Researcher: What surface does this minibinder cover on its target, a toprim domain-containing protein from Alistipes?

The target sequence is: MQPLENPALLDYLMERGIGLDTAHVHCSEVHYRVADKFYFAVGFRNDAGGWDLRNRYFKGCTSKAPTTRRGDYPTCLVFEGFMNYLSYLTLKRNPTPPHNIAVLNSVTNLAKVVPFIASHEQVYAYLDNDEAGRKATTELKAACRNLSDQSVHYRPHNDLNDYLRSQRPVKEHRRSHGCKL

The starting binder, 75 residues long, is: MTRREFLKYEARRAIEYMVELLKGDEETFDEIRENLKFYLDDGVITEEEYEEALRIEEKEEMIRLMRRLMEELRR

Predicted starting complex, target first:
Amino acid sequence: MQPLENPALLDYLMERGIGLDTAHVHCSEVHYRVADKFYFAVGFRNDAGGWDLRNRYFKGCTSKAPTTRRGDYPTCLVFEGFMNYLSYLTLKRNPTPPHNIAVLNSVTNLAKVVPFIASHEQVYAYLDNDEAGRKATTELKAACRNLSDQSVHYRPHNDLNDYLRSQRPVKEHRRSHGCKL
Amino acid sequence: MTRREFLKYEARRAIEYMVELLKGDEETFDEIRENLKFYLDDGVITEEEYEEALRIEEKEEMIRLMRRLMEELRR
Repeated sequence: MQPLENPALLDYLMERGIGLDTAHVHCSEVHYRVADKFYFAVGFRNDAGGWDLRNRYFKGCTSKAPTTRRGDYPTCLVFEGFMNYLSYLTLKRNPTPPHNIAVLNSVTNLAKVVPFIASHEQVYAYLDNDEAGRKATTELKAACRNLSDQSVHYRPHNDLNDYLRSQRPVKEHRRSHGCKL
Repeated sequence: MTRREFLKYEARRAIEYMVELLKGDEETFDEIRENLKFYLDDGVITEEEYEEALRIEEKEEMIRLMRRLMEELRR
């Protein structure tokens, strides 16, 4: 693994509206080999010590696990995948929000992370507006003391990244005066 | 290379990788279908081809489909 430098990966992230400063903080460039052919992807570290992988035409993992960020906060934010998490951070312009974080990486990991999520006083869910995402949100509502479903704020978009992309490029909205000097 | 030619090239590379993962039992049919959805959304495979992948439940049939898609994407 290495810092994100490959132009194809950076261009992909920009096309998805992701702030590159945010991606550099949370992701790595992963190079891997299958049958003597080389591949590369944006890598997001998971709790099993493996990688969740993403590029334009591939989503996969080296091991199946969620990603948690465990501080001493009474709140937890829940995301379906790391592209959703990066979208949240890009929209908020805060790479280290004062919340614990759970990224499912796949809805199939939900059971593994429910005890952690449910231990919080307040949970904010940013899951997809599809059948699997709604089912996962319903399961979380049943397990959590207080769950706020945030998916209403990005309807009619399927996910938070689609919402981010529908806004003008994040770079244009965050541009500060005189920043190119 | 045109944008469409580049997209086809990238899709072929990803499918090649998934064939190897499936041969090694390192990828499920649902994971393959999820990845094929990206290609459908970009219009580099057809809805009929995607729906065919939804119906396949045998490893060798899925490998044959993916190899056929790779060949079609070279055209």

Modeller: Two binder helices lie across a patch of strands and loops, which includes the target's aromatic Y39, Y57 and F58 and its positively charged K37, R56 and K59. All structures and outcomes here are computed, not measured, with each substitution judged from its predicted interface.

Researcher: What does the binder substitution E27->M do?

Modeller: Predicted affinity increases greatly, and this variant becomes the current lead. In this loop, glutamate only grazes target F58, while methionine brushes F58 and K59. Such light contacts hardly explain the size of the gain, though a nonpolar side chain may suit the neighbouring ring better than a charged one.

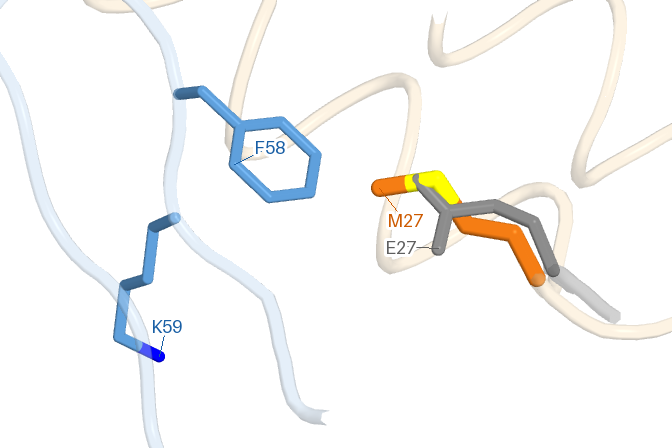
E27->M beside target F58 and K59, with the old side chain gray, the new one orange and target residues blue. In every panel, a dashed line is a polar contact in that particular model; some don't hold up in repeat predictions, and the text doesn't count them.

Researcher: And N35->E, in helix 2?

Modeller: It is predicted to be very harmful. Asparagine rests against target F58 and K59 and hydrogen-bonds to the K59 backbone. With glutamate, the binder cannot be placed reliably, so its contacts are unknown. Losing that backbone bond is a plausible cause.

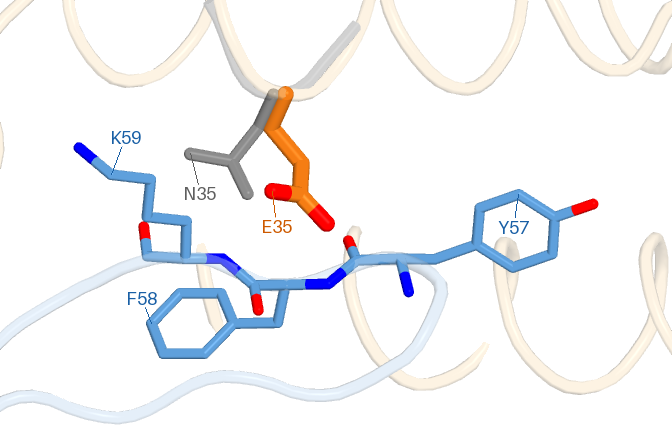
N35->E laid onto the earlier design's pose, with target Y57, F58 and K59.

Researcher: How does E16->D fare in helix 1?

Modeller: It is predicted to be harmless, but brings no gain and is not kept. The shorter aspartate preserves the salt bridge to target K37 while giving up glutamate's packing against it, which suggests that packing is dispensable.

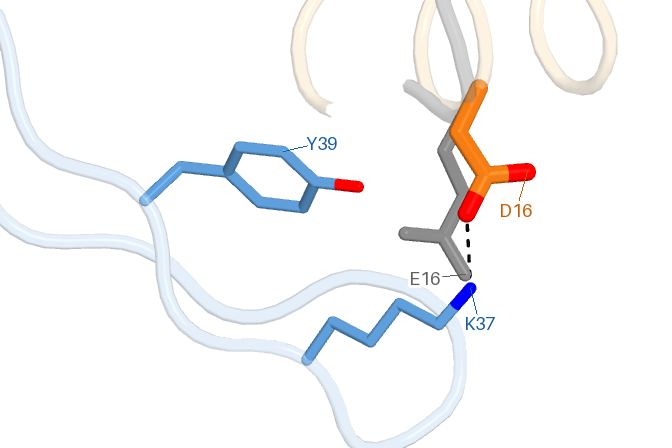
E16->D with target K37 and Y39.

Researcher: What about L7->R, in the same helix?

Modeller: Predicted affinity is about unchanged, so leucine stays. Both residues lie against target R56 and Y57. Arginine adds a salt bridge to target E15 but brings its charge near R56, and these effects may cancel. Some packing shifts elsewhere too.

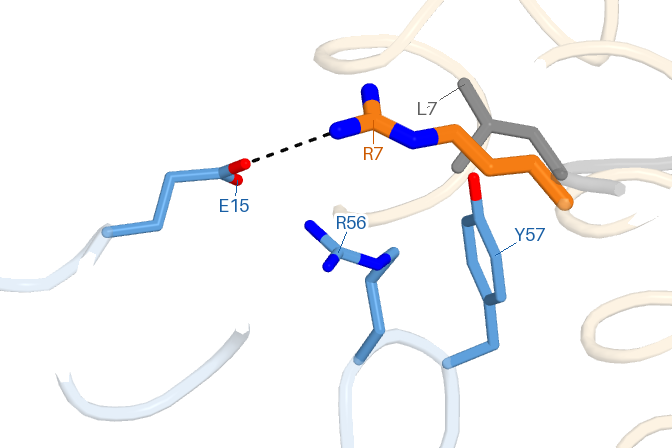
L7->R with target E15, R56 and Y57.

Researcher: What happens with F38->W in the binder's helix 2?

Modeller: The modelled interaction gets much weaker. Phenylalanine fits against target R54, Y57 and K59. Tryptophan exchanges Y57 for F58, and binder N35 loses its own contact with F58. The larger ring probably disturbs a close fit.

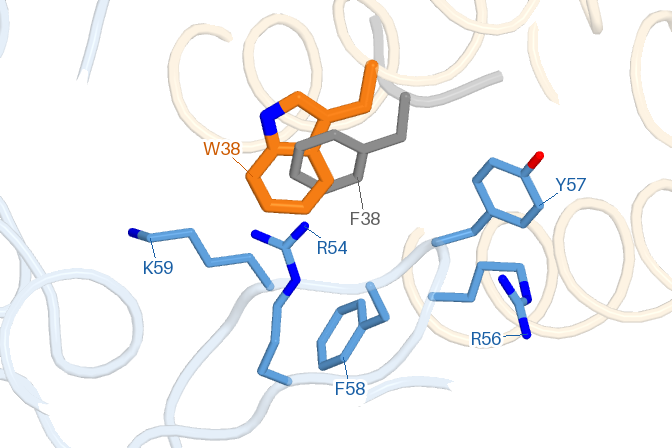
Binder F38->W among target R54, R56, Y57, F58 and K59.

Researcher: And R13->L, in helix 1?

Modeller: Predicted affinity decreases. Leucine still touches target Y39 and removes a positive charge near target K37, but it loses arginine's hydrogen bond to the backbone of target F38. That bond seems to outweigh the repulsion.

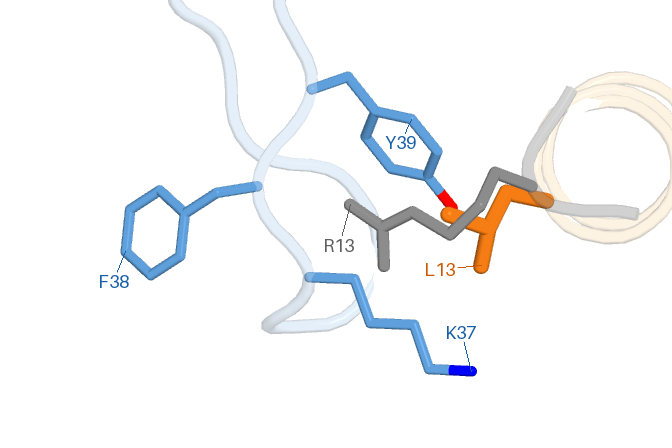
R13->L with target K37, F38 and Y39.

Researcher: How does the trial of D42->W, in helix 2, turn out?

Modeller: It is predicted to destabilize the complex severely. Aspartate both touches and hydrogen-bonds to target Y57, whereas tryptophan only touches it. The added bulk may also displace helix 1, since binder L7 leaves Y57, and binder R3 and E10 lose their respective salt bridges to target E15 and R56.

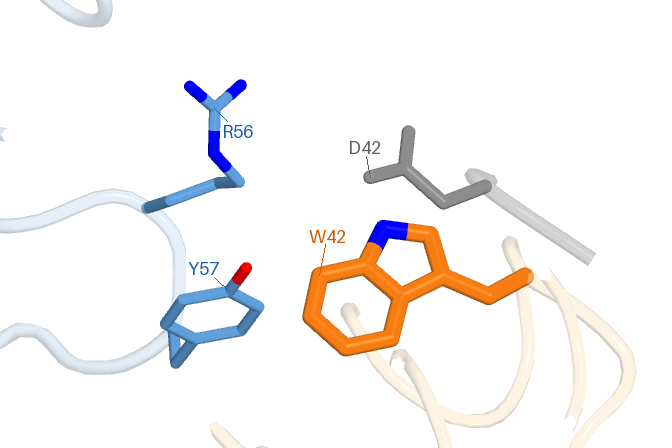
D42->W with target R56 and Y57.

Researcher: What does the charge reversal E20->K do in helix 1?

Modeller: It is predicted to be harmful. Either side chain sits against target V34, so the contacts do not explain the loss. An extra positive charge may be unwelcome on this lysine-rich surface.

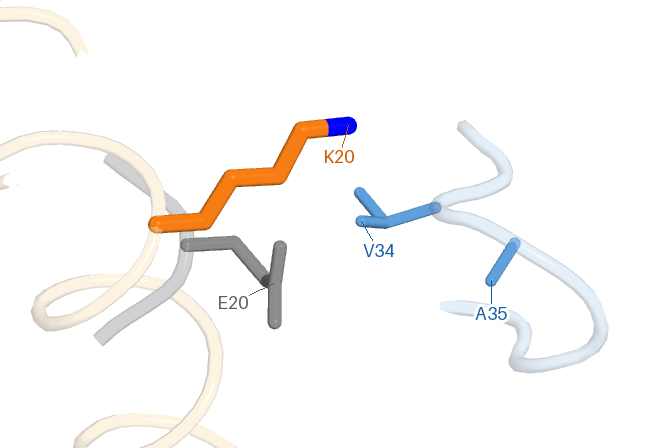
E20->K with target V34 and A35.

Researcher: And E10->Y, also in helix 1?

Modeller: The modelled interaction gets weaker. Glutamate forms a salt bridge with target R56 and leans on Y57. Tyrosine spreads across target F40, N55, R56 and Y57, but the broader contact apparently cannot replace the charge pair.

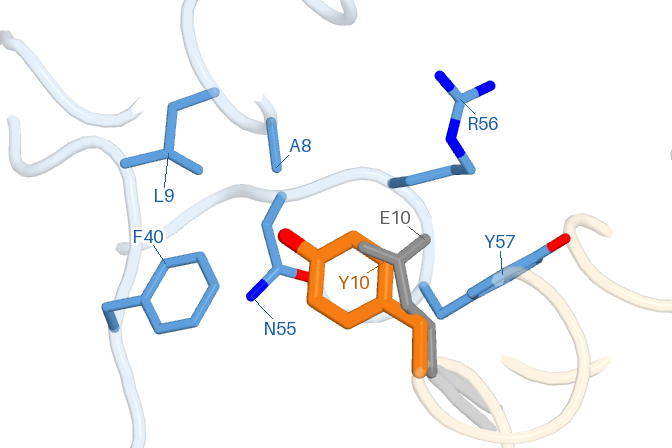
E10->Y with nearby target residues, including F40, N55, R56 and Y57.

Researcher: What comes of N35->L?

Modeller: Predicted affinity decreases sharply. As with glutamate, no dependable bound arrangement emerges. Leucine is close to asparagine in size, but its side chain cannot hydrogen-bond to the target K59 backbone. Together, the two trials suggest a need for the neutral, polar amide.

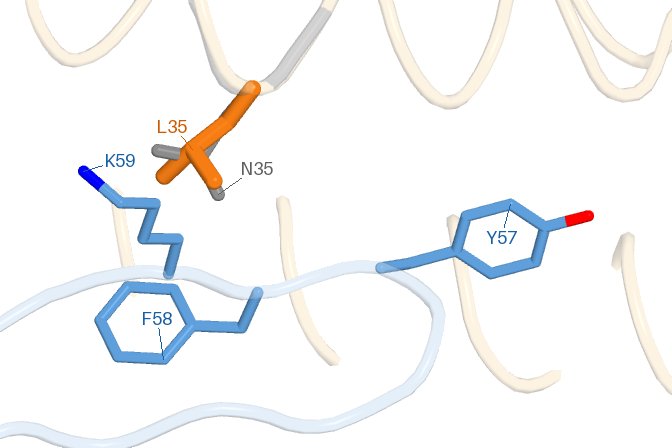
N35->L superimposed on the earlier design's pose, with target Y57, F58 and K59.

Researcher: How about V44->L, in a binder loop?

Modeller: It is predicted to stabilize the complex greatly, and joins M27 in the current lead. Valine scarcely reaches target Y57, while leucine settles against it. The extra carbon likely supplies the reach to cover more of that ring.

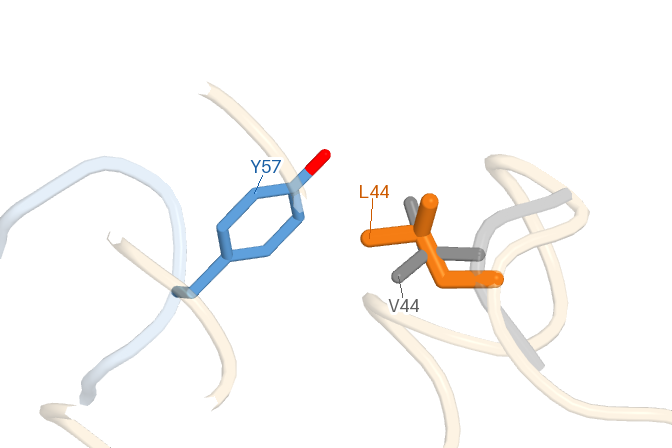
V44->L with target Y57.

Researcher: And Y39->I, in the binder's helix 2?

Modeller: It is predicted to be helpful, so the current lead now carries M27, I39 and L44. Isoleucine gives up tyrosine's hydrogen bond to the target Y57 backbone but stays packed against that residue. Elsewhere, binder E10 gains packing with target R56, binder E16 gains a hydrogen bond to target Y39, and binder E34 loses packing with target K59. The smaller side chain may let the helices seat better.

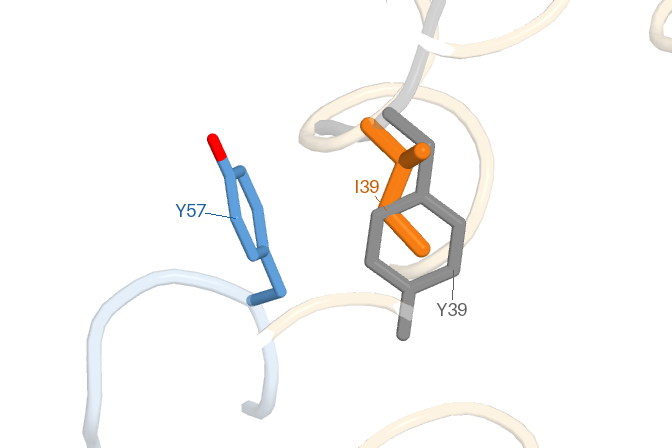
Binder Y39->I with target Y57.

Researcher: What does E16->I do to that design?

Modeller: The modelled interaction stays about as strong, and glutamate is retained. Isoleucine lies against target K37 without the salt bridge or the hydrogen bond to target Y39, while binder R13 picks up a backbone hydrogen bond with that tyrosine. Given the aspartate result too, position 16 looks tolerant.

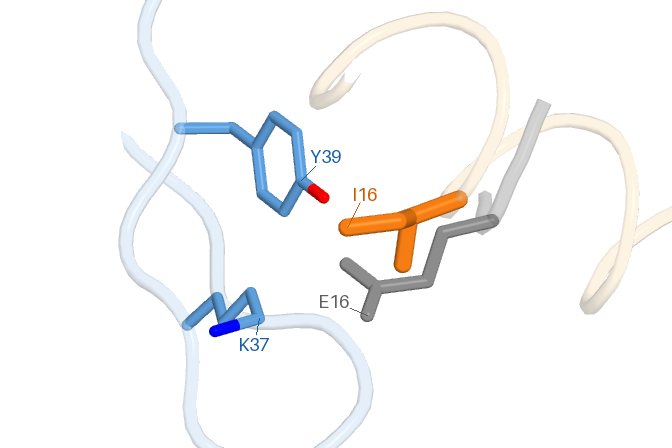
E16->I with target K37 and Y39.

Researcher: And D42->I?

Modeller: It is predicted to be very harmful. Isoleucine keeps contact with target Y57 but loses the hydrogen bond. Target R56 also loses its packing with binder L7 and E10, and its salt bridge with E10. Both replacements at position 42 remove the bond to Y57, so it may help hold the surrounding interface in place.

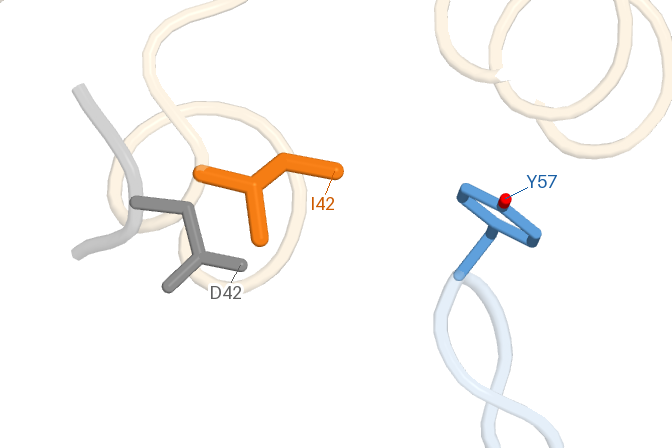
D42->I with target Y57.

Researcher: What about I39->F in the binder?

Modeller: Predicted affinity decreases, so isoleucine stays. Both side chains rest on target Y57, and the contacts offer no clear explanation. Since isoleucine outranks tyrosine as well, a compact, branched shape may fit here better than a ring.

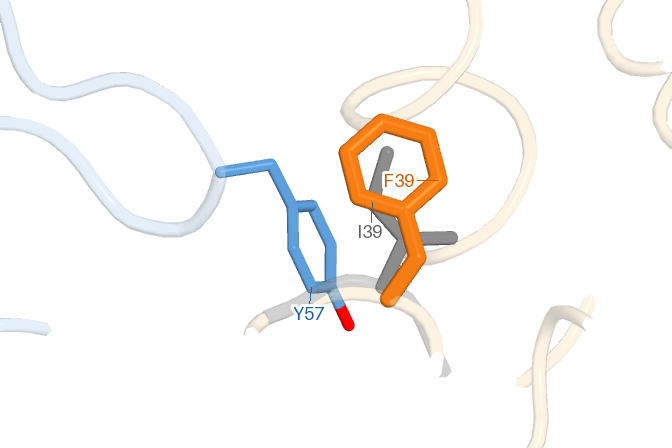
I39->F with target Y57.

Researcher: Which design ranks best overall?

Modeller: The one combining E27->M, V44->L and Y39->I. Its predicted affinity is far above that of the start, and its interface is modelled with confidence.

Its sequence is: MTRREFLKYEARRAIEYMVELLKGDEMTFDEIRENLKFILDDGLITEEEYEEALRIEEKEEMIRLMRRLMEELRR

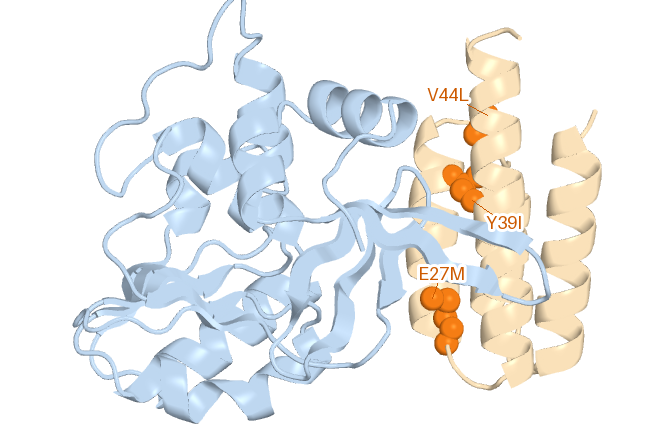
The whole final complex, with the target pale blue, the binder pale orange and side chains that differ from the start as orange spheres.

Researcher: What does this target want from a binder, then?

Modeller: The predictions favor nonpolar side chains of the appropriate size around target Y57 and F58: methionine at binder position 27, phenylalanine at 38, isoleucine at 39 and leucine at 44. They also favor specific polar partners, above all binder N35 for the target K59 backbone and binder D42 for target Y57, followed by binder E10 for target R56 and binder R13 for the target F38 backbone.

Binder positions 7 and 16 tolerate the substitutions tried. The predictions argue against tryptophan at 38, aromatic rings at 39, lysine at 20, glutamate at 27 or 35, and trading those polar partners for hydrophobic contact alone.